A serine set between an aspartate and a leucine marks this site on the target, a phosphopantetheine-binding domain from Actinomycetes. The binder was a nanobody, varied by mutating the best design so far, called the incumbent. Every structure and outcome below reflects a computational model's view of the interface, not a laboratory measurement.

Target sequence: MPRRITTGHARELVRDALLKAMPGADLDSVDEGENIRDALELDSLDFLTFVEQLGDAAGVRIDEDDYDQLTTIKSSVEYLTRLP

Starting nanobody: EVQLVESGGGVVQPGGSLRLSCAASGFTYSLDLSHWVRQAPGKGPEWVSSIAEPLDLRLYADSVKGRFTISRDNSKNTLYLQMNSLRPEDTALYYCARTPPSLFRLRISGIGLDYSSQGTLVTVSS

In silico complex, binder last:
């Protein structure tokens, strides 16, 4: 049985996916409750790249209905930890 | 894999309109971008427009903004390019292609590397 993604591992996956979408981003300057698109100035293509990379890392296809859950680092981490 | 078939090309006078279609068969992932790329005689491929279903993302080359509209009919798995106010410099073989977002960002000029269609010829002349 695959283990559930832990909070610490989920944070690593989220941060790695953000860096793949925006190489050189300063993630340490972003509050985890802050809107990542605003804080990192991601355009729509950057955001879709983030979603693609996050889904690949987690082994899932992320539905557009779930994109509202991927607006902050905190919510993205929670999204991953709730995956079955 | 995904098979792509373009149609809708033809000969039209300057100022005219055409609508290109690209029918896809096989599995598609809604996160992937769909693209129109054109190649004029004796030139390299030129990216024209892209669409992604999420966020209703639509992108256009500067040379076609305001004249071309990209769209998609999900029920028919078909990509469209509505071309208005056509000019002689729009004359080209038009291809459709698909890529993940990460590969598209790498090189816009490299879009032609992943397209897998025969193309449809658009000729704009008086």
């Amino acid at each position: 049985m695959p283990r559930r993604i832990t909070t610490g591992h989920a944070r690593e996956l989220v941060r790695d996916a953000l860096l793949k979408a925006m190489p050189g981003a300063d993630l340490d300057s972003v509050d985890e409750g802050e809107n990542i698109r605003d804080a990192l100035e991601l355009d729509s293509l950057d955001f879709l790249t983030f979603v693609e990379q996050l889904g690949d890392a987690a082994g899932v296809r992320i539905d557009e209905d779930d994109y509202d859950q991927l607006t902050t680092i905190k919510s993205s981490v929670e999204y991953l930890t709730r995956l079955p | 894999e995904v098979q792509l078939v373009e149609s809708g090309g033809g000969v039209v006078q300057p100022g005219g309109s055409l609508r290109l279609s690209c029918a896809a068969s096989g599995f598609t992932y809604s996160l992937d971008l769909s693209h129109w790329v054109r190649q004029a005689p004796g030139k390299g491929p030129e990216w024209v427009s892209s669409i992604a279903e999420p966020l209703d993302l639509r992108l256009y080359a500067d040379s076609v903004k305001g004249r071309f509209t990209i769209s998609r009919d999900n029920s028919k798995n078909t990509l469209y390019l509505q071309m208005n106010s056509l000019r002689p410099e729009d004359t080209a073989l038009y291809y459709c292609a698909r890529t993940p977002p990460s590969l598209f960002r790498l090189r816009i000029s490299g879009i032609g590397l992943d397209y897998s269609s025969q193309g449809t010829l658009v000729t704009v002349s008086s």

Residues are numbered sequentially along each chain, not by an antibody scheme. The target's serine, Ser44, began a helix that presented Leu45, Leu48 and Glu52. At the start, binder Leu55 and Leu57 lay against the serine, while binder Leu31, Pro54, Leu55 and Pro101 gathered around target Leu48. Binder Arg105 formed salt bridges with target Asp43 and Asp46, and binder Ser102 hydrogen-bonded to target Glu52.

## Variant 1: P54S

By the model's reckoning, the P54S variant was a far weaker binder than the starting design. Binder Pro54 had rested against target Leu48 and Tyr67, but with serine the nanobody could not be placed reliably. A small polar side chain was probably a poor partner for these hydrophobic neighbours.

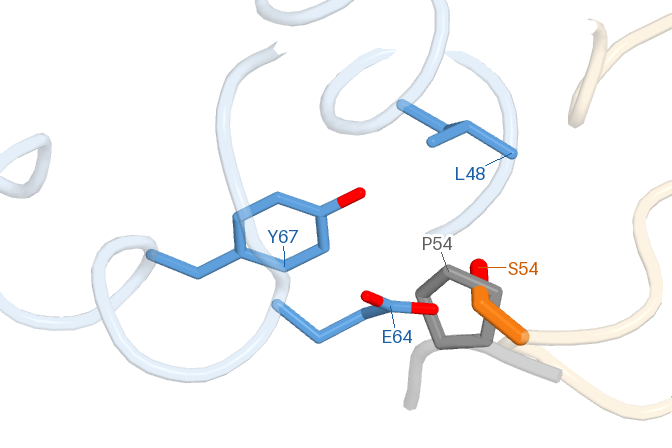
P54S beside target Leu48, Glu64 and Tyr67, with the old side chain gray, the new one orange and target residues blue. Dashes in these pictures mark polar contacts in a single prediction; the discussion ignores those that don't recur across predictions.

## Variant 2: P54A

For P54A, the model expected binding to fall, and it found no dependable pose. Alanine is nonpolar but offers less surface than proline, which suggests that the starting design relied on the ring's contact with target Leu48 and Tyr67.

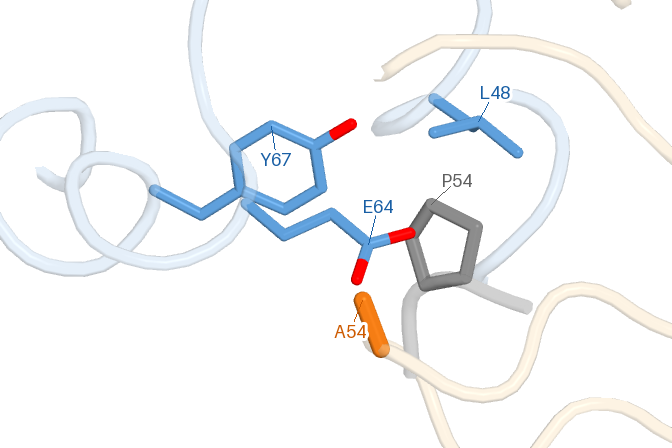
P54A beside target Leu48, Glu64 and Tyr67.

## Variant 3: Y29F/L31I/S102V

Consider Y29F/L31I/S102V. It was predicted to hurt binding badly, leaving the complex uncertain. Binder Tyr29 had lain against target Arg61, and binder Leu31 against target Leu48, Val51 and Glu52. Valine cannot reproduce the bond from binder Ser102's hydroxyl to that glutamate, a plausible cost, though no mutation was tested alone.

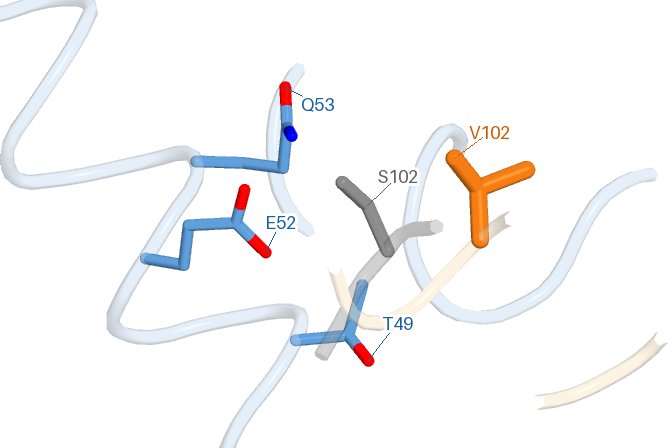
S102V, laid onto the incumbent's pose, near target Thr49, Glu52 and Gln53.

## Variant 4: E53W/P54A/R105K

The E53W/P54A/R105K variant looked to the model like a far worse binder than the incumbent, with no convincing pose. It put a bulky tryptophan where binder Glu53 had only grazed target Glu64, and shortened the cation facing target Asp43 and Asp46. P54A had already been harmful alone, but the shares of the other two could not be separated.

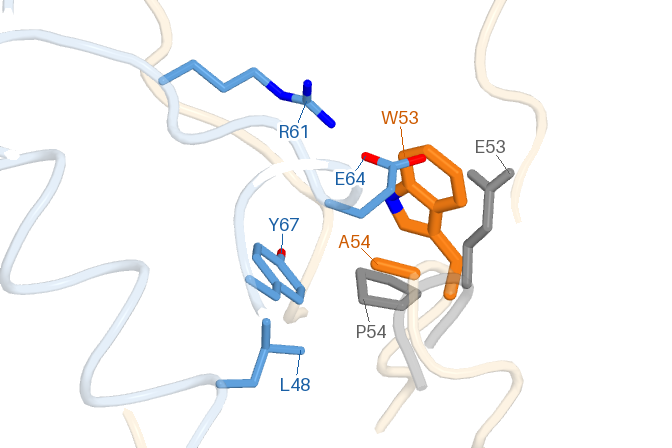
E53W and P54A near target Leu48, Arg61, Glu64 and Tyr67.

## Variant 5: L31I/P100T/R107F

The model reckoned L31I/P100T/R107F a stronger binder, and it became the incumbent. Binder Pro100 had hardly reached target Glu52, whereas threonine lay against it and formed a hydrogen bond, which proline cannot donate. Binder Ile31 kept target Val51 and Glu52 but lost Leu48, and binder Leu57 slipped off target Leu45. Neither residue at binder position 107 made lasting contact. The new bond is a tempting explanation, but the gain belonged to the three mutations together.

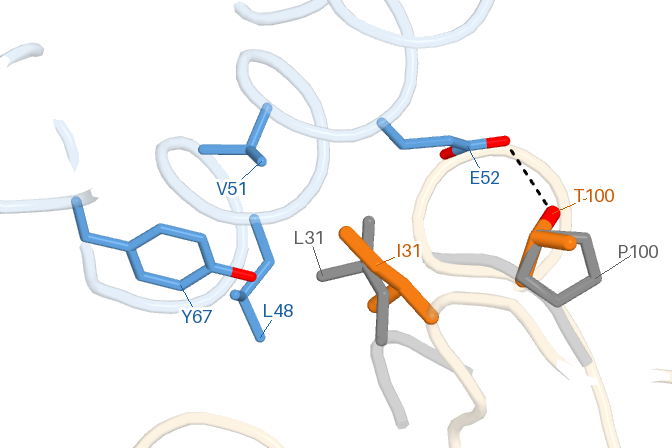
L31I and P100T near target Leu48, Val51, Glu52 and Tyr67.

## Variant 6: R105K

For R105K, the model expected binding to hold. Like arginine, lysine formed a salt bridge with target Asp46 and leaned on Leu45. It gave up target Asp43 but touched Thr49 and hydrogen-bonded to the backbone of target Ala21. These exchanges apparently balanced, and the incumbent kept arginine.

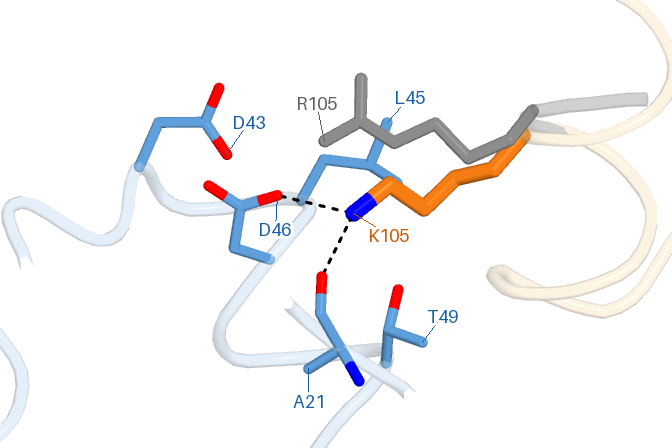
R105K among target Ala21, Asp43, Leu45, Asp46 and Thr49.

## Variant 7: F104A

Next came F104A. It helped predicted binding and was carried forward. Alanine still touched target Leu45, as phenylalanine had, and binder Leu33 and Leu57 now settled against that leucine too. The backbone of binder Ser30 gained a hydrogen bond to target Arg61, while binder Thr100 lost its bond to target Glu52. Removing the large ring may have let neighbouring side chains close around the target's leucine.

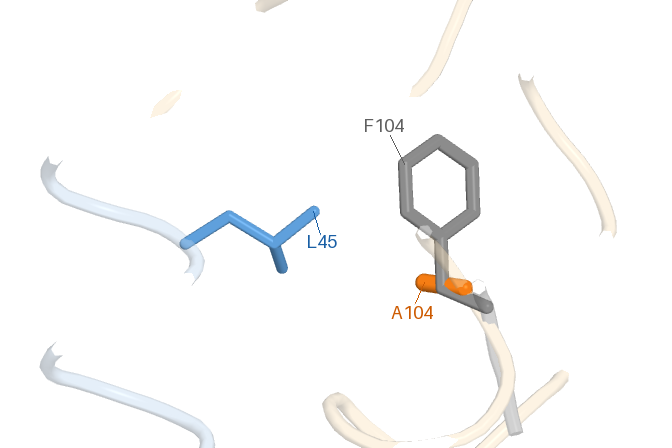
F104A beside target Leu45.

## Variant 8: P54Y/P101H/S102L

In the prediction, P54Y/P101H/S102L looked like a much worse binder than the incumbent. Both binder prolines had touched target Leu48, and binder Ser102 had held target Glu52 through backbone and side chain. All three replacements were larger, and leucine lacks a hydroxyl. Crowding and lost hydrogen bonding were plausible, but no reliable pose emerged to show either.

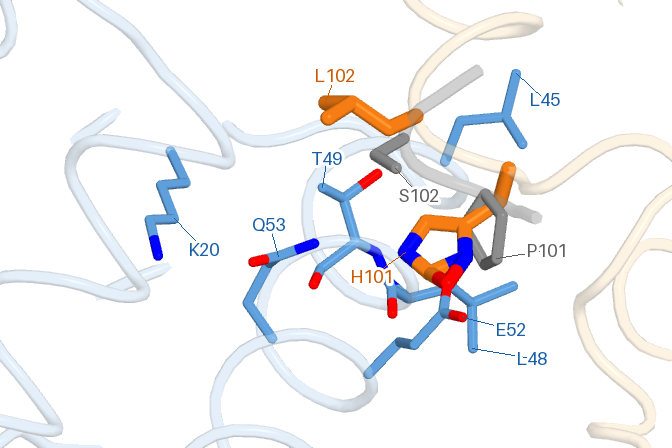
P101H and S102L near target Lys20, Leu45, Leu48, Thr49, Glu52 and Gln53.

## Variant 9: I108P

By the model's estimate, I108P was a weaker binder than the incumbent. Binder Ile108 had merely brushed target Leu45, and proline made no steady contact, so little was lost directly. However, binder Leu57 also parted from target Leu45. Proline restricts the backbone and removes an amide hydrogen, so it may have acted by reshaping the loop.

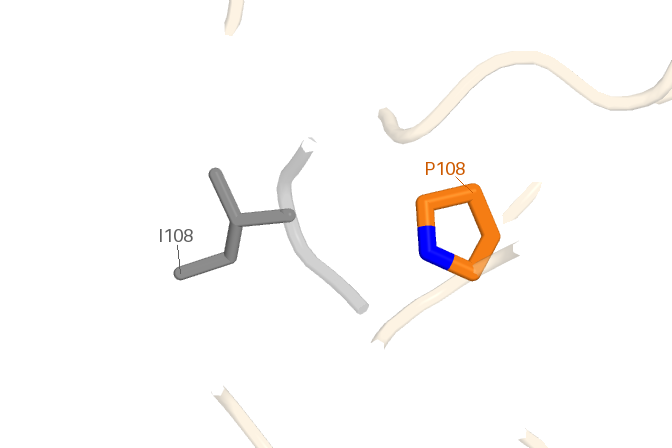
I108P, with the old binder laid onto the new pose and no target residue near enough to draw.

## Variant 10: L55V

With L55V, binding was expected to fall. Binder Leu55 had touched target Ser44, Leu48 and Tyr67, and its backbone had hydrogen-bonded to target Glu64. Valine retained only the serine and leucine contacts. Binder Pro54 also shifted from target Leu48 to Glu64, and binder Leu57 lost target Leu45. The shorter, beta-branched side chain seemed unable to span this patch.

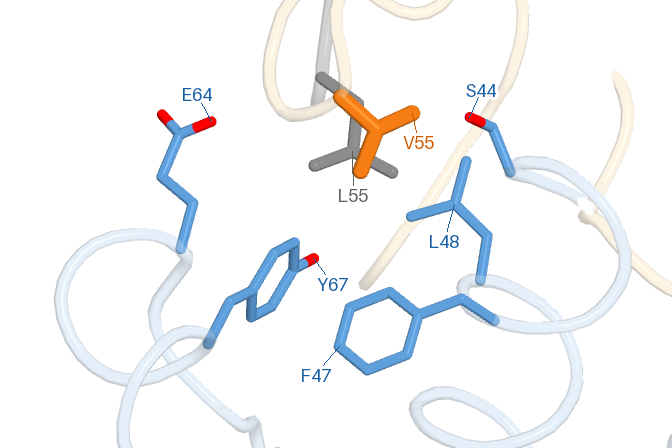
L55V among target Ser44, Phe47, Leu48, Glu64 and Tyr67.

## Variant 11: P101N

Take P101N. It severely hurt predicted binding. Binder Pro101 had nestled against Leu48, Thr49 and Glu52 on the target helix, whereas the asparagine variant had no trustworthy placement. A flexible, polar residue probably supplied neither the ring's nonpolar surface nor its restraint on the loop.

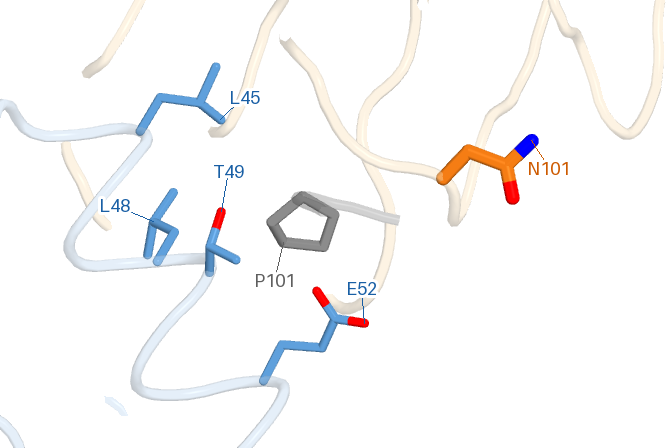
P101N, laid onto the incumbent's pose, near target Leu45, Leu48, Thr49 and Glu52.

## Variant 12: S30I/S102G/R105Y

As modelled, S30I/S102G/R105Y looked like a far worse binder than the incumbent, and its pose was unresolved. Binder Ser30 had bonded to target Arg61 through its backbone, which isoleucine could in principle also do. Glycine, however, removed the hydroxyl facing target Glu52, and tyrosine removed the charge facing target Asp43 and Asp46. Either loss, or both, could have contributed.

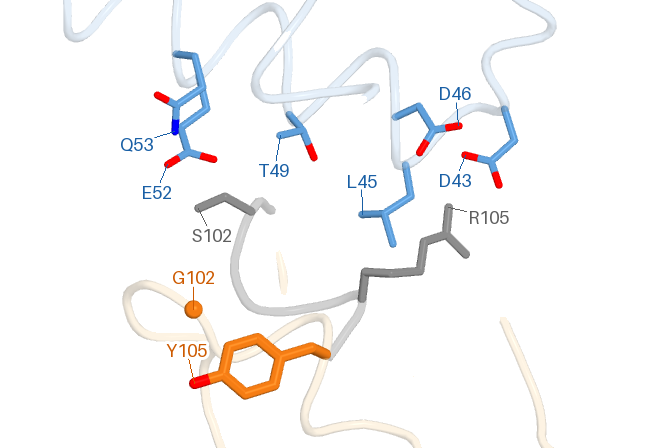
S102G and R105Y, laid onto the incumbent's pose, near target Asp43, Leu45, Asp46, Thr49, Glu52 and Gln53.

## Variant 13: L57I/S102D/A104V

The model judged L57I/S102D/A104V a far weaker binder than the incumbent and could not position it with confidence. Binder Leu57 and Ala104 had both touched target Leu45, where beta-branched replacements might fit awkwardly. Aspartate put a negative charge where binder Ser102 had bonded to target Glu52. Repulsion was a reasonable suspect, though not an isolated one.

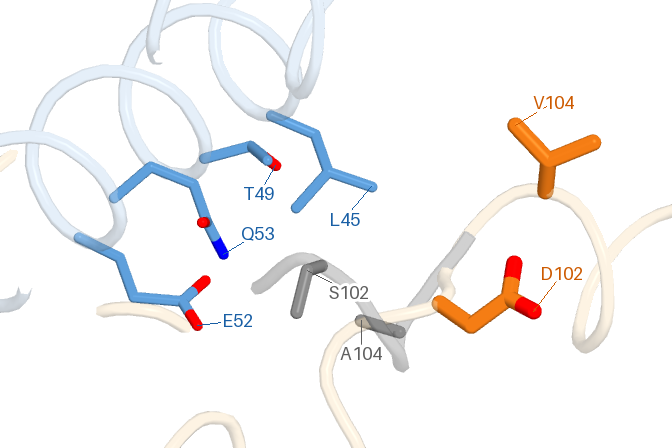
S102D and A104V, laid onto the incumbent's pose, near target Leu45, Thr49, Glu52 and Gln53.

## Variant 14: P54A

For P54A, now made in an incumbent carrying L31I/P100T/F104A/R107F, the model expected binding to rise, and the mutation was kept. Alanine retained target Leu48 but gave up Tyr67. Binder Tyr29 settled against target Arg61 and hydrogen-bonded to the backbone of target Ile62, and binder Thr100 regained its bond to target Glu52. Binder Ser30 lost its bond to target Arg61, and binder Ile31 left target Val51.

The same mutation had lowered predicted binding in the starting design. The intervening mutations perhaps let the nanobody settle differently around a smaller residue, so a result in one background need not transfer to another.

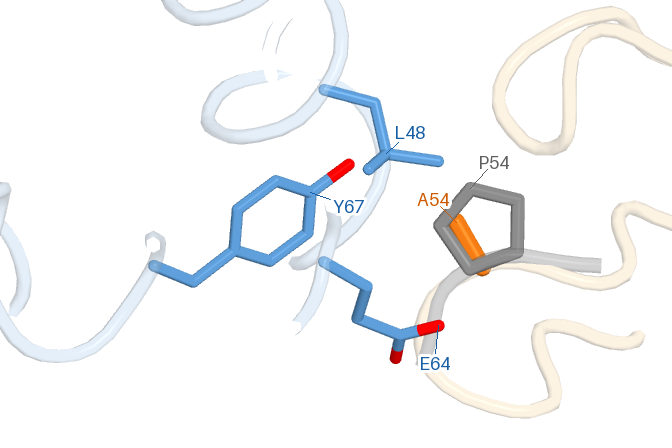
P54A beside target Leu48, Glu64 and Tyr67.

## Variant 15: A52I

Consider A52I. It was computed to hurt binding greatly. Binder Ala52 had scarcely met target Leu48; isoleucine pressed against it, and binder Ile31 regained target Val51. Yet binder Ala54 moved from target Leu48 to Glu64, and the hydrogen bonds from binder Tyr29 to target Ile62 and from binder Leu55 to target Glu64 disappeared. The added bulk apparently won its contact by displacing its neighbours.

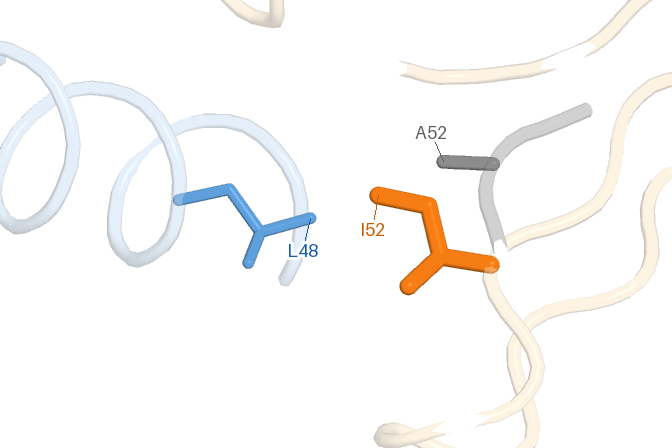
A52I beside target Leu48.

## Variant 16: R105L

The R105L variant looked to the model like a worse binder than the incumbent. Leucine preserved arginine's contact with target Leu45 but could not form its salt bridges to target Asp43 and Asp46, and binder Ala104 lost target Leu45. Since lysine had been tolerated earlier, positive charge was probably what mattered.

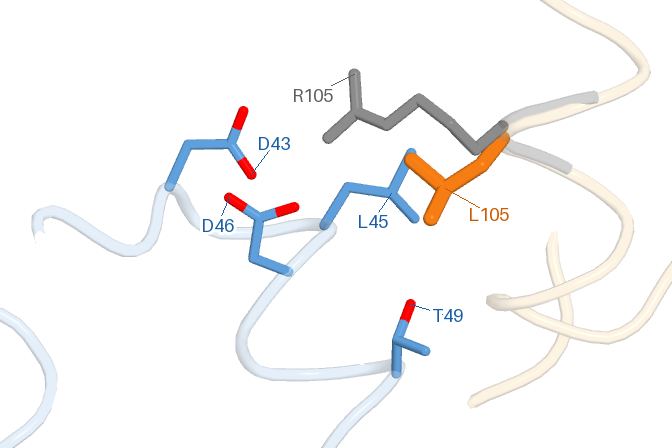
R105L near target Asp43, Leu45, Asp46 and Thr49.

## Variant 17: P101S

By the model's reckoning, P101S was a much weaker binder than the incumbent. Without binder Pro101 against target Leu48, Thr49 and Glu52, no credible complex emerged. Serine is small, so its failure alongside asparagine pointed to loss of the ring more than to crowding.

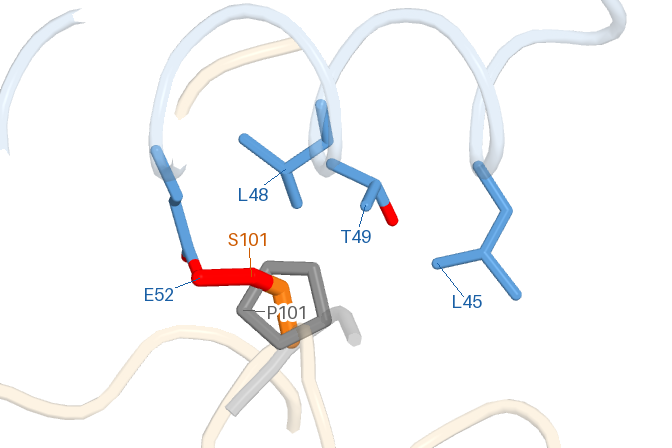
P101S near target Leu45, Leu48, Thr49 and Glu52.

## The final design

The best design was variant 14, which carried L31I/P54A/P100T/F104A/R107F. It was predicted to bind far better than the start, with a confidently modelled interface.

Final nanobody: EVQLVESGGGVVQPGGSLRLSCAASGFTYSIDLSHWVRQAPGKGPEWVSSIAEALDLRLYADSVKGRFTISRDNSKNTLYLQMNSLRPEDTALYYCARTTPSLARLFISGIGLDYSSQGTLVTVSS

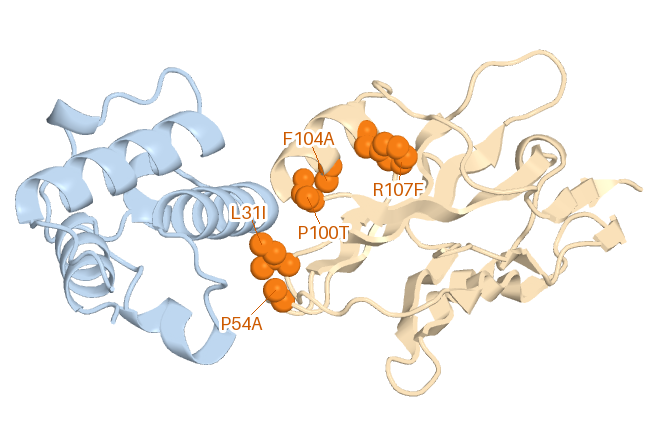
The final complex, with the target pale blue, the binder pale orange and side chains that differ from the start as orange spheres.

The predictions favored a close nonpolar fit around target Leu45 and Leu48, flanked by polar partners for the target's acids. On the binder, that meant proline at 101 against the helix, leucine at 55 reaching from target Ser44 to Tyr67, and aliphatic support at 31, 33 and 57. Binder position 105 called for arginine or lysine beside the target's aspartates. Binder Thr100 and Ser102 supplied hydrogen bonds to target Glu52, although neither position was mutated alone.

Small side chains were favored at binder positions 52 and 104, and alanine at 54 only once the other mutations were present. The changes to avoid in the binder, according to the predictions, were bulk at 52, serine at 54, a shorter branch at 55, polar replacements at 101, loss of charge at 105, proline at 108 and, less certainly, replacement of Ser102.